# Mutating a minibinder against a PEGA domain-containing protein

The target is a PEGA domain-containing protein.

Target sequence: MKNTFLIIFSLLFMLSCDTNDDCAATDPREPAINIRIVDTAGNSLIGENNIYKPSEITLSRGSQEIFLIFNEYNEETYIKLYYPEMESEKDYQLKLNDQEIDILNLRLKNLEGECFDFLSMESFSINGEEIQLDNNSYSYIIRK

Starting binder sequence: SLVNKQIEVPFKTEDGEPMTLEINVRKKADSDLYMVRYELYPTSSSPYPFISDETVDEEEAIEILEAAQQ

A model of the two together, with the target as the first chain:
């Protein structure tokens, strides 16, 4: 309890120190992507009752483990990946379970803006194959 | 089970601006420890959320989740 309260208070204190007002009306976009894993029929394969369980899915490179967030939309589970902590054009191991590992690689480009520097996703690749953003769901879809 | 948990804590600033604190708890790979990520939305000067991370034992992870659900 007190540790949670202290963390929340610290985050609120950081907000009080923010002095950049000139860009407050800008419509920012979070540097994150959504990843779905589906079968050939388009059914989600992520879930506690599915082939790929959130508890078994990790993303890592060497000793660095990338924090994966699992969100639900229309009863389907997808991965939210916050990519500023990742290195561009480096191979990450996307471990789906003890028997299946995919190689994830992102190309990132820092775009300098007047109000914000923005880290743009330039390419998303799985096992050397570039996957295009799906415009209907705004997600990268890994098909198994 | 504390395998993967997400809690959203909505609140308003003193100026009445709505905000959300997102708390995600995941078990760390090959460990008895848990990773906790705090994300604070929206921010006034950046498209990036304020992010704070910590690694805790199971007891503290449970306390964090219980406190956030109140």
């Amino acid at each position: 309890m007190k540790n949670t309260f202290l963390i929340i208070f610290s985050l609120l204190f950081m907000l009080s120190c923010d002095t950049n007002d000139d860009c407050a009306a800008t419509d920012p976009r979070e540097p994150a992507i959504n990843i779905r894993i589906v079968d050939t029929a388009g059914n989600s394969l992520i879930g506690e009752n599915n082939i790929y369980k959130p508890s078994e899915i990790t993303l890592s490179r060497g000793s660095q483990e990338i924090f994966l967030i699992f969100n639900e939309y229309n009863e389907e589970t997808y991965i939210k990946l916050y990519y500023p902590e990742m290195e561009s054009e480096k191979d990450y191991q996307l471990k789906l379970n003890d028997q299946e590992i995919d190689i994830l690689n992102l190309r990132l480009k820092n775009l300098e803006g007047e109000c914000f520097d923005f880290l743009s996703m330039e390419s998303f690749s799985i096992n050397g194959e570039e996957i295009q953003l799906d415009n209907n769901s705004y997600s990268y879809i890994i098909r198994k | 089970s504390l395998v993967n948990k997400q809690i959203e804590v909505p609140f308003k600033t003193e100026d009445g601006e709505p905000m959300t604190l997102e708390i995600n708890v995941r078990k760390k790979a090959d460990s008895d420890l848990y990773m906790v990520r705090y994300e604070l939305y929206p921010t006034s000067s950046s498209p990036y959320p304020f992010i704070s991370d910590e690694t805790v034992d199971e007891e503290e992870a449970i306390e964090i989740l219980e406190a956030a659900q109140q």

All structures and binding changes described here are computed predictions rather than measurements.

## p.Tyr38Trp + p.Ser46Leu

In the binder, p.Tyr38Trp + p.Ser46Leu has a neutral influence on predicted binding. Tyr38, on the binder's third strand, packs against the target's helical Ile7 and Leu11, whereas the larger tryptophan finds no stable contact. Loop position 46 has no steady partner as either serine or leucine. The lost packing appears dispensable, and the starting design remains the parent, the best design so far and the basis of the next variant.

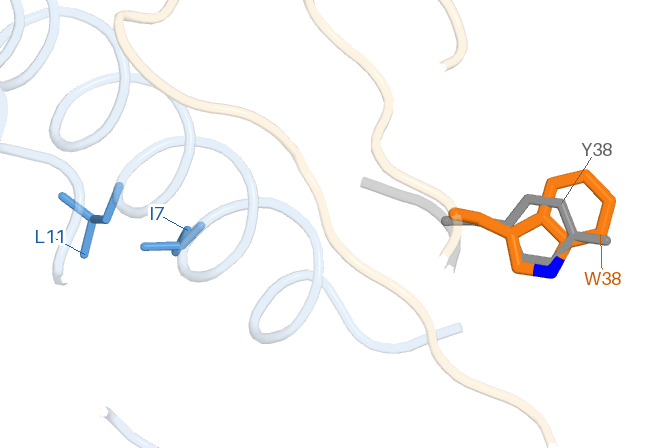
The p.Tyr38Trp site with target Ile7 and Leu11, showing the old side chain in gray, the new one in orange and target residues in blue. Only one of the repeated predictions is pictured each time, with dashes for its possible hydrogen bonds; only those that persist from model to model count as bonds in the text.

## p.Tyr38Phe

For predicted binding, p.Tyr38Phe is inconsequential. Removing the hydroxyl leaves an aromatic ring that still rests on target Ile7 but no longer on Leu11. Phenylalanine is chemically suited to these aliphatic neighbors, yet it offers no clear advantage here, and the parent is unchanged.

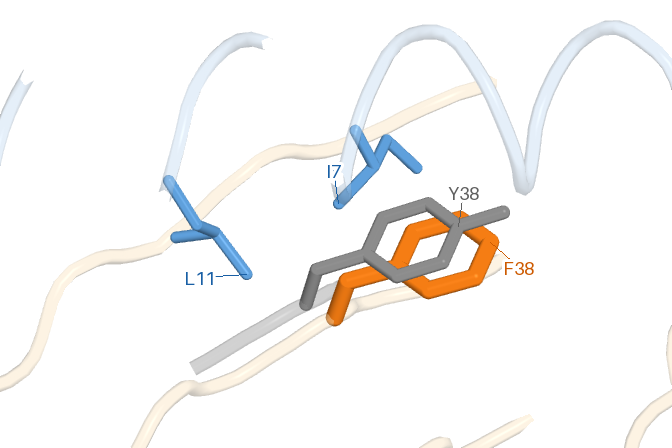
The p.Tyr38Phe site with target Ile7 and Leu11.

## p.Glu54Asp

The mutation p.Glu54Asp is expected to leave binding about as it is. Glu54, on the binder's fourth strand, packs against target Ile7. Aspartate keeps the charge but is one methylene shorter and loses that contact, which therefore seems to contribute little. The mutation is not retained.

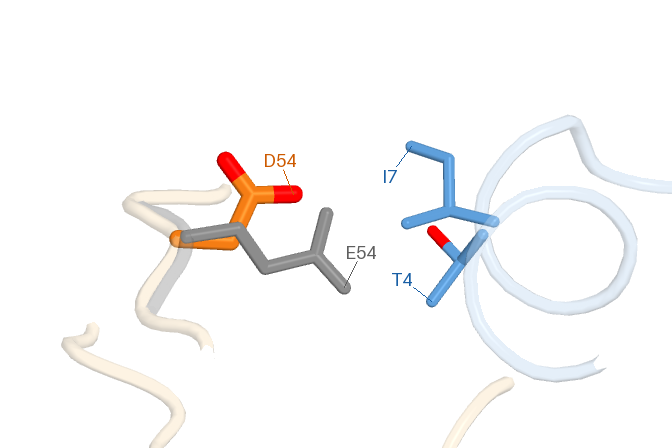
The p.Glu54Asp site with target Thr4 and Ile7.

## p.Gln6Glu + p.Glu60His

In the modelled complex, the p.Gln6Glu + p.Glu60His variant binds far less favorably than the parent. Gln6, on the binder's first strand, hydrogen-bonds to target Asn71, while glutamate, lacking the amide donor, only grazes it. In the binder's helix, Glu60 packs against and hydrogen-bonds to target Asn3, but histidine has no stable partner. Some packing on the target's Ile7, Leu12 and Leu15 also disappears. Either mutation could be responsible, and both are discarded.

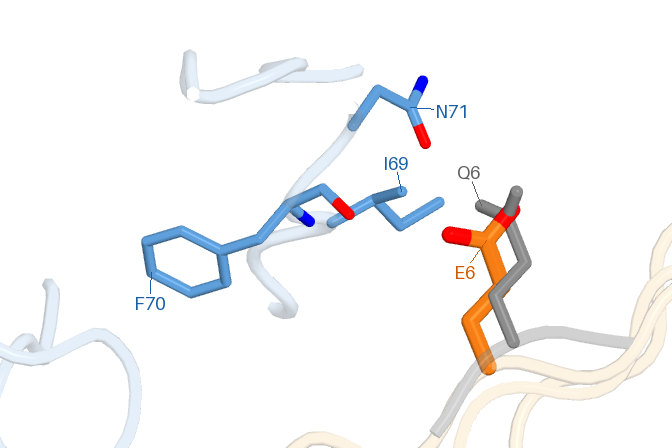
The p.Gln6Glu site with target Ile69, Phe70 and Asn71.

## p.Met35Asn + p.Ser44Asp

The pair p.Met35Asn + p.Ser44Asp disfavors predicted binding. On the binder's third strand, Met35 spans target Glu65 and Phe67, whereas the shorter, polar asparagine reaches only Phe67. The binder's loop residue Ser44 brushes the target around Asp18, and aspartate makes no steady contact there. Reduced packing or a negative charge near an acidic stretch could explain the decline. The parent stands.

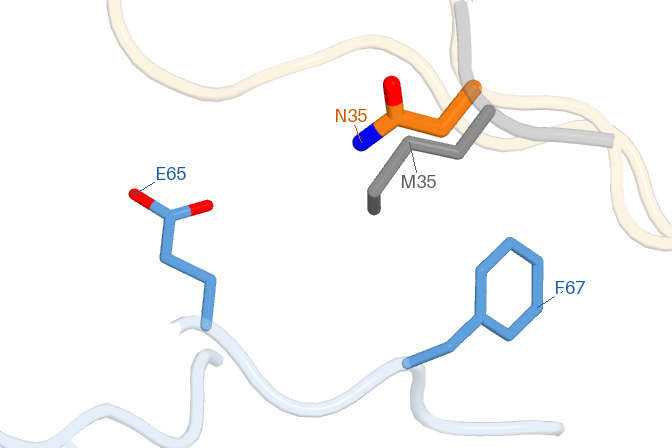
The p.Met35Asn site with target Glu65 and Phe67.

## p.Ile51Thr + p.Ser52Ala

For predicted binding, p.Ile51Thr + p.Ser52Ala is harmful. Both positions lie on the binder's fourth strand. Threonine keeps isoleucine's contact with target Tyr82, and alanine packs against target Leu11, which serine only skims. These contacts alone do not explain the result. Threonine may offer the ring too little nonpolar surface, and binder Tyr41 also loses its hydrogen bond to target Glu30. Neither mutation is kept.

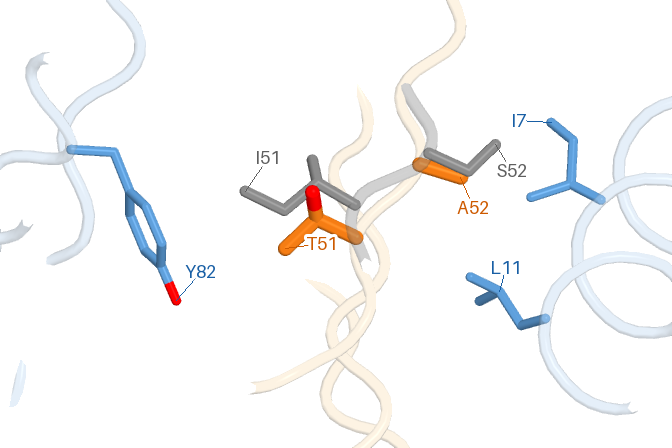
The p.Ile51Thr + p.Ser52Ala sites with target Ile7, Leu11 and Tyr82.

## p.Glu39Phe + p.Glu54Tyr

The combination p.Glu39Phe + p.Glu54Tyr greatly weakens predicted binding. In the parent, Glu39 on the third strand forms a salt bridge with target Lys80 while lying near the like-charged target Glu30, and binder Glu54 rests on target Ile7. With aromatic rings at both positions, the binder has no reliable predicted placement. Added bulk is a plausible cause, though the two effects cannot be separated. The variant is set aside.

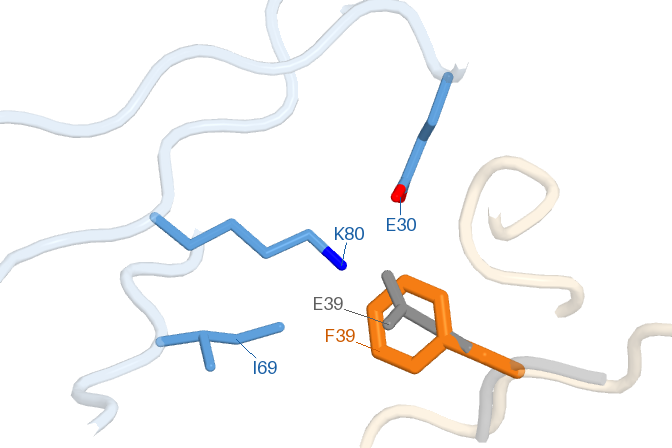
The p.Glu39Phe site, laid onto the parent's pose, with target Glu30, Ile69 and Lys80.

## p.Arg26Met

In simulations, the p.Arg26Met variant binds far less favorably than the parent. Arg26, on the binder's second strand, hydrogen-bonds to the target backbone at Pro54 and Ile57 and packs against target Phe67 and Leu68. Methionine is long and flexible but cannot donate those hydrogen bonds, and no dependable binding arrangement emerges. This suggests that the guanidinium group anchors the binder. Arginine stays.

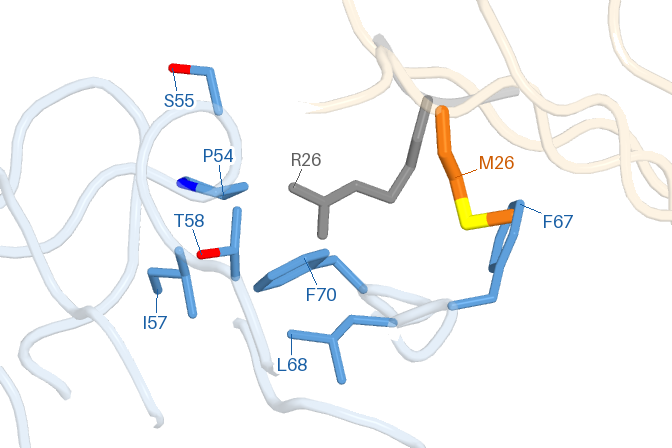
The p.Arg26Met site, laid onto the parent's pose, with target Pro54, Ile57, Phe67 and Leu68.

## p.Arg26Leu + p.Pro49Gln

Together, p.Arg26Leu + p.Pro49Gln strongly disfavors predicted binding. Leucine cannot reproduce arginine's hydrogen bonds to the target backbone, and glutamine replaces a rigid binder loop residue that packs against target Glu30. The complex has no convincing pose. Losing arginine could be sufficient, as with methionine, so little can be concluded about position 49. Both mutations are dropped.

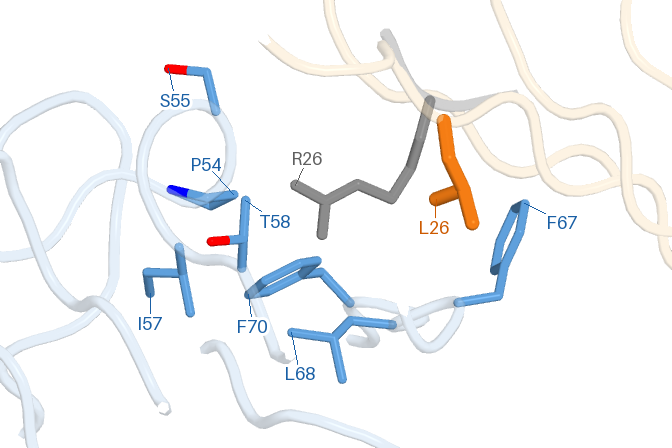
The p.Arg26Leu site, laid onto the parent's pose, with target Pro54, Ile57, Phe67 and Leu68.

## p.Glu39Asp + p.Leu40Met

For predicted binding, p.Glu39Asp + p.Leu40Met makes little difference. The shorter aspartate gives up the salt bridge to target Lys80 and only brushes target Ile69, but it also escapes the close approach to target Glu30. Next along the binder's third strand, methionine packs on target Leu11 where leucine packs on Leu15. Lost attraction and relieved repulsion may offset each other, and the salt bridge appears not to be essential. The parent is retained.

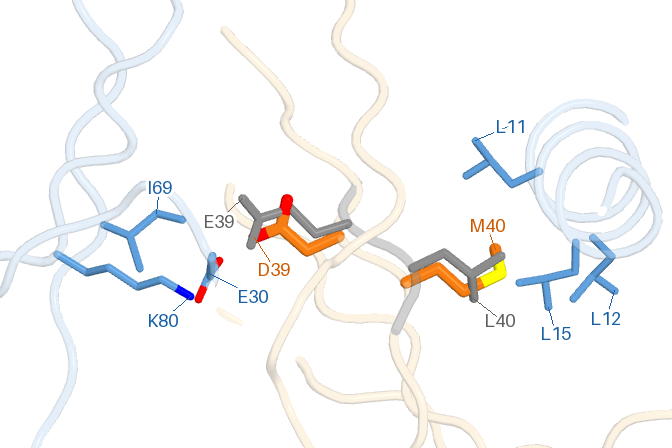
The p.Glu39Asp + p.Leu40Met sites with target Leu11, Leu15, Glu30, Ile69 and Lys80.

## p.Glu39Trp

The predicted effect of p.Glu39Trp is to weaken binding sharply. Tryptophan trades the salt bridge to target Lys80 for packing on target Ile69. The binder shifts, and its Gln6 loses the hydrogen bond to target Asn71. Since the aspartate variant tolerates losing the salt bridge, a large nonpolar ring at this charged site is the likelier problem, consistent with the phenylalanine variant. Glutamate stays.

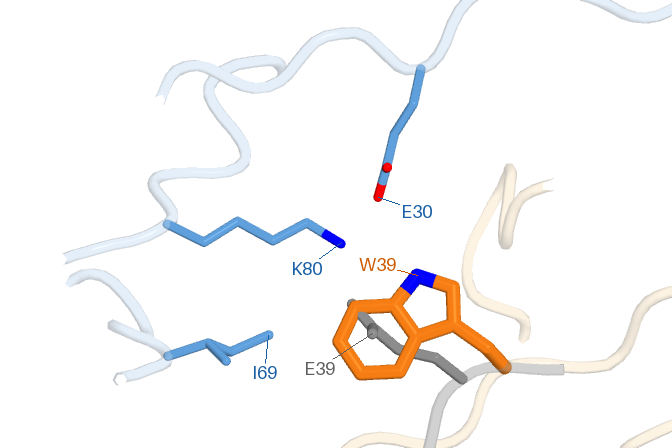
The p.Glu39Trp site with target Glu30, Ile69 and Lys80.

## p.Arg26Val + p.Val36Leu

The p.Arg26Val + p.Val36Leu variant is computed to bind much less favorably than the parent. Valine at binder position 26 has neither the reach nor the donors to engage the target backbone. Leucine enlarges a third-strand residue that makes only glancing contact with target Phe67. The binder's placement becomes uncertain, probably through loss of arginine, although leucine may contribute. Neither is carried forward.

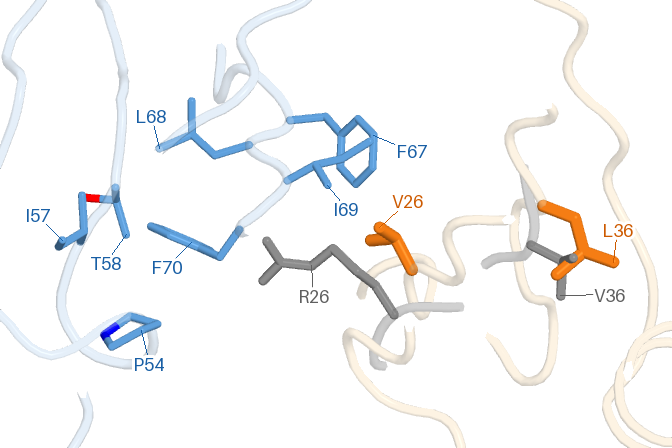
The p.Arg26Val + p.Val36Leu sites with target Pro54, Ile57, Phe67 and Leu68.

## p.Arg26Phe + p.Tyr48Trp

Introducing p.Arg26Phe + p.Tyr48Trp heavily disfavors predicted binding. Phenylalanine could in principle pack against target Phe67, but it cannot replace arginine's hydrogen bonds. Tryptophan displaces the binder's loop residue Tyr48, which packs on target Pro31 and Pro84 and hydrogen-bonds to the backbone of target Leu119. No trustworthy pose results, and the arginine loss obscures any effect of tryptophan. The parent is unchanged.

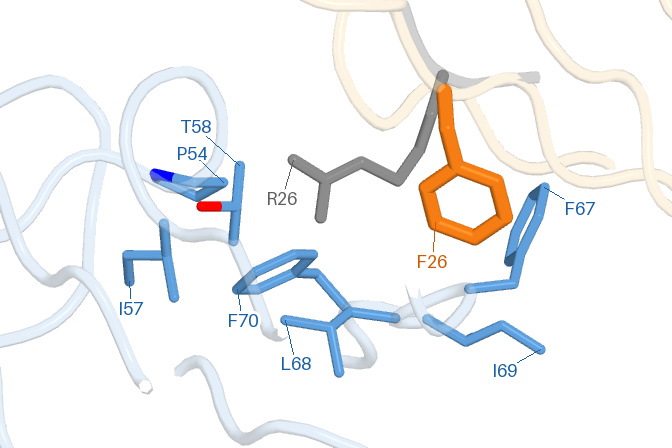
The p.Arg26Phe site, laid onto the parent's pose, with target Pro54, Ile57, Phe67 and Leu68.

## p.Ile64Tyr

For predicted binding, p.Ile64Tyr is detrimental. Ile64, in the binder's helix, packs against target Thr4, while tyrosine only skims target Asn3 and Thr4. The binder's N-terminal residues also lose their packing on target Pro54 and Ser55, and binder Asn4 replaces Gln6 as the partner of target Asn71. The ring seems to fit less well than a compact aliphatic side chain, and isoleucine is kept.

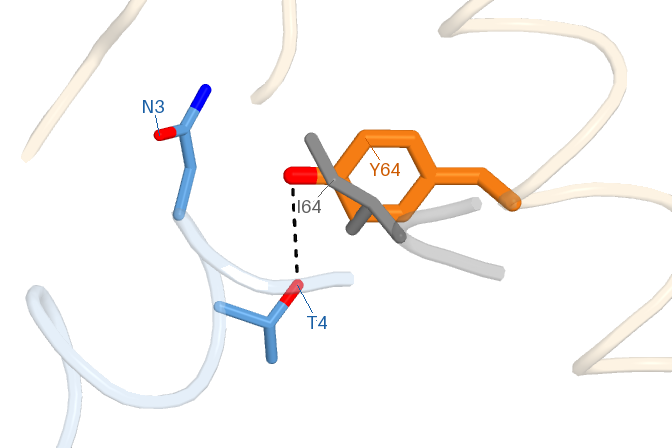
The p.Ile64Tyr site with target Asn3 and Thr4.

## p.Arg26Pro

The mutation p.Arg26Pro is expected to weaken binding severely. Proline offers no donor to the target backbone at Pro54 and Ile57, and its constrained ring may also distort the binder's second strand. As with the other nonpolar replacements here, no reliable complex is obtained. The parent keeps arginine.

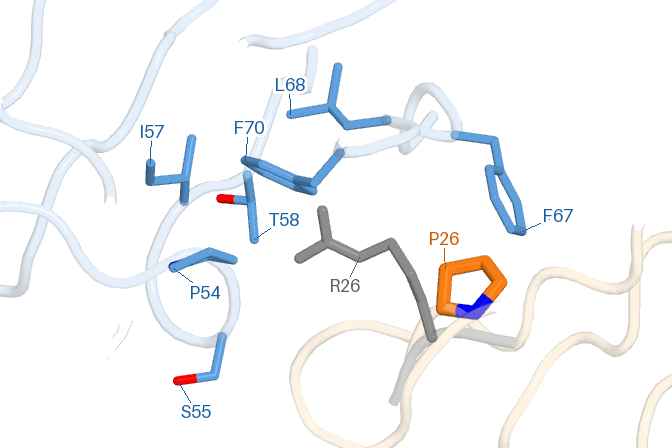
The p.Arg26Pro site, laid onto the parent's pose, with target Pro54, Ile57, Phe67 and Leu68.

## p.Tyr48Pro

In the modelled complex, the p.Tyr48Pro variant binds more favorably than the parent. The binder's loop gives up tyrosine's contacts with target Pro31, Pro84 and Leu119, and proline packs against target Pro28 and Glu30 instead. Binder Tyr41 loses its hydrogen bond to target Glu30, so the contacts do not fully account for the gain. One possibility is that consecutive prolines at positions 47 to 49 stiffen the loop in a suitable shape. This variant becomes the parent.

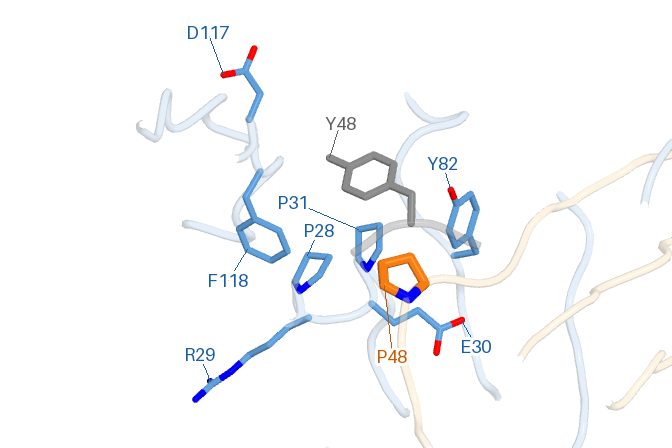
The p.Tyr48Pro site with target Pro28, Arg29, Glu30 and Pro31.

## p.Phe11Lys + p.Arg26Lys

The pair p.Phe11Lys + p.Arg26Lys strongly disfavors predicted binding. Phe11, on the binder's first strand, has no stable contact in the current parent, whereas lysine packs on target Leu12 and Leu15 and hydrogen-bonds to the Leu12 backbone. At binder position 26, lysine keeps the contacts with target Ile57 and Phe70 but loses those with Pro54 and Phe67. Positive charge alone seems not to replace arginine's broad, planar group, though the other lysine may share the blame. Neither is retained.

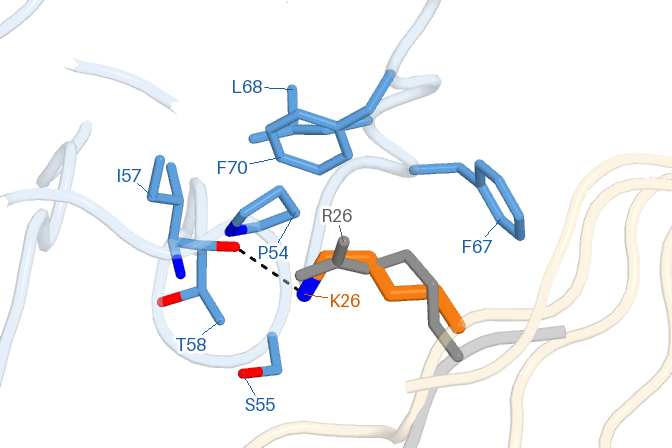
The p.Arg26Lys site with target Pro54, Ile57, Phe67 and Phe70.

## p.Tyr38Phe + p.Asp53Gln

For predicted binding, p.Tyr38Phe + p.Asp53Gln is beneficial. Tyr38 has no steady contact in the current parent, while phenylalanine packs against target Ile7 and Leu11. On the binder's fourth strand, Asp53 lies near the like-charged target Glu85, and neutral glutamine removes that repulsion and packs on target Phe67. Binder Arg37 exchanges its salt bridge with target Glu85 for packing on Tyr82. The earlier neutral result for p.Tyr38Phe hints that glutamine matters, but that parent differed, so credit belongs to the pair. Both mutations enter the new parent.

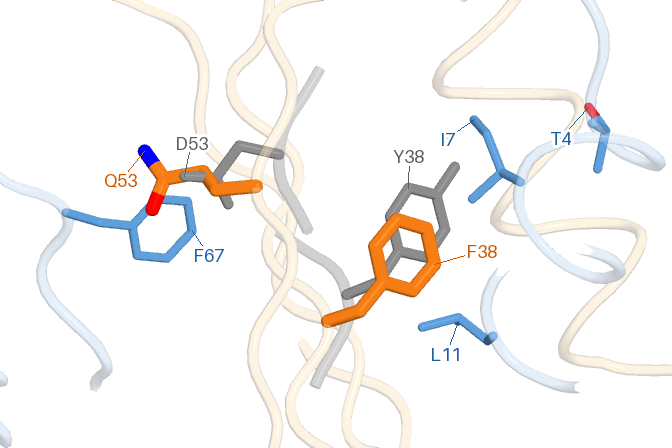
The p.Tyr38Phe + p.Asp53Gln sites with target Thr4, Ile7, Leu11 and Phe67.

## p.Arg37Leu

The predicted effect of p.Arg37Leu is to weaken binding greatly. Arg37, on the binder's third strand, lies against target Phe67 and Tyr82. Leucine keeps Phe67 and gains Ile69 but loses Tyr82, and binder Phe50 loses its contact with target Asp18. Arginine's length and flat, cationic tip probably suit these aromatic rings better than a short hydrocarbon does. The mutation is discarded.

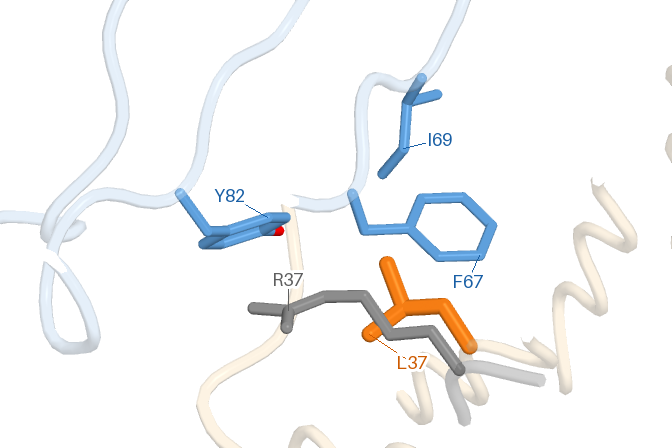
The p.Arg37Leu site with target Phe67, Ile69 and Tyr82.

## The resulting binder

The best design carries p.Tyr38Phe + p.Tyr48Pro + p.Asp53Gln. It is predicted to bind far more favorably than the starting design, and its interface is modelled with confidence.

Final binder sequence: SLVNKQIEVPFKTEDGEPMTLEINVRKKADSDLYMVRFELYPTSSSPPPFISQETVDEEEAIEILEAAQQ

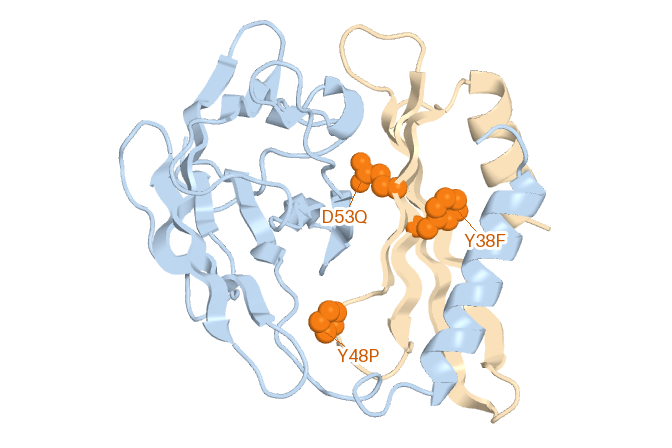
The whole final complex, with the target in pale blue, the binder in pale orange and the side chains that differ from the start as orange spheres.

## What the predictions favor against this target

Above all, the predictions favor arginine at binder positions 26 and 37. Arg26 hydrogen-bonds to the target backbone at Pro54 and Ile57 while packing on Phe67 and Phe70, and every variant that replaces it fares far worse. Arg37 spans target Phe67 and Tyr82. Around these rings, the favored binder has nonpolar Met35 and Ile51 and neutral Gln53, although these positions are tested only in paired mutations.

The target's helical Ile7, Leu11 and Leu15 meet hydrophobic side chains, including binder Phe38, Leu40 and Ile64. Positions 38 and 40 tolerate some variation, while position 64 prefers isoleucine to tyrosine. Binder position 48 favors proline against target Pro28. Position 39 suits an acidic residue near target Lys80, and Gln6 supplies an amide partner for target Asn71.

The predictions argue against replacing either arginine, against bulky aromatics at binder positions 39 and 64 and, more tentatively, against a negative charge at position 53 beside target Glu85.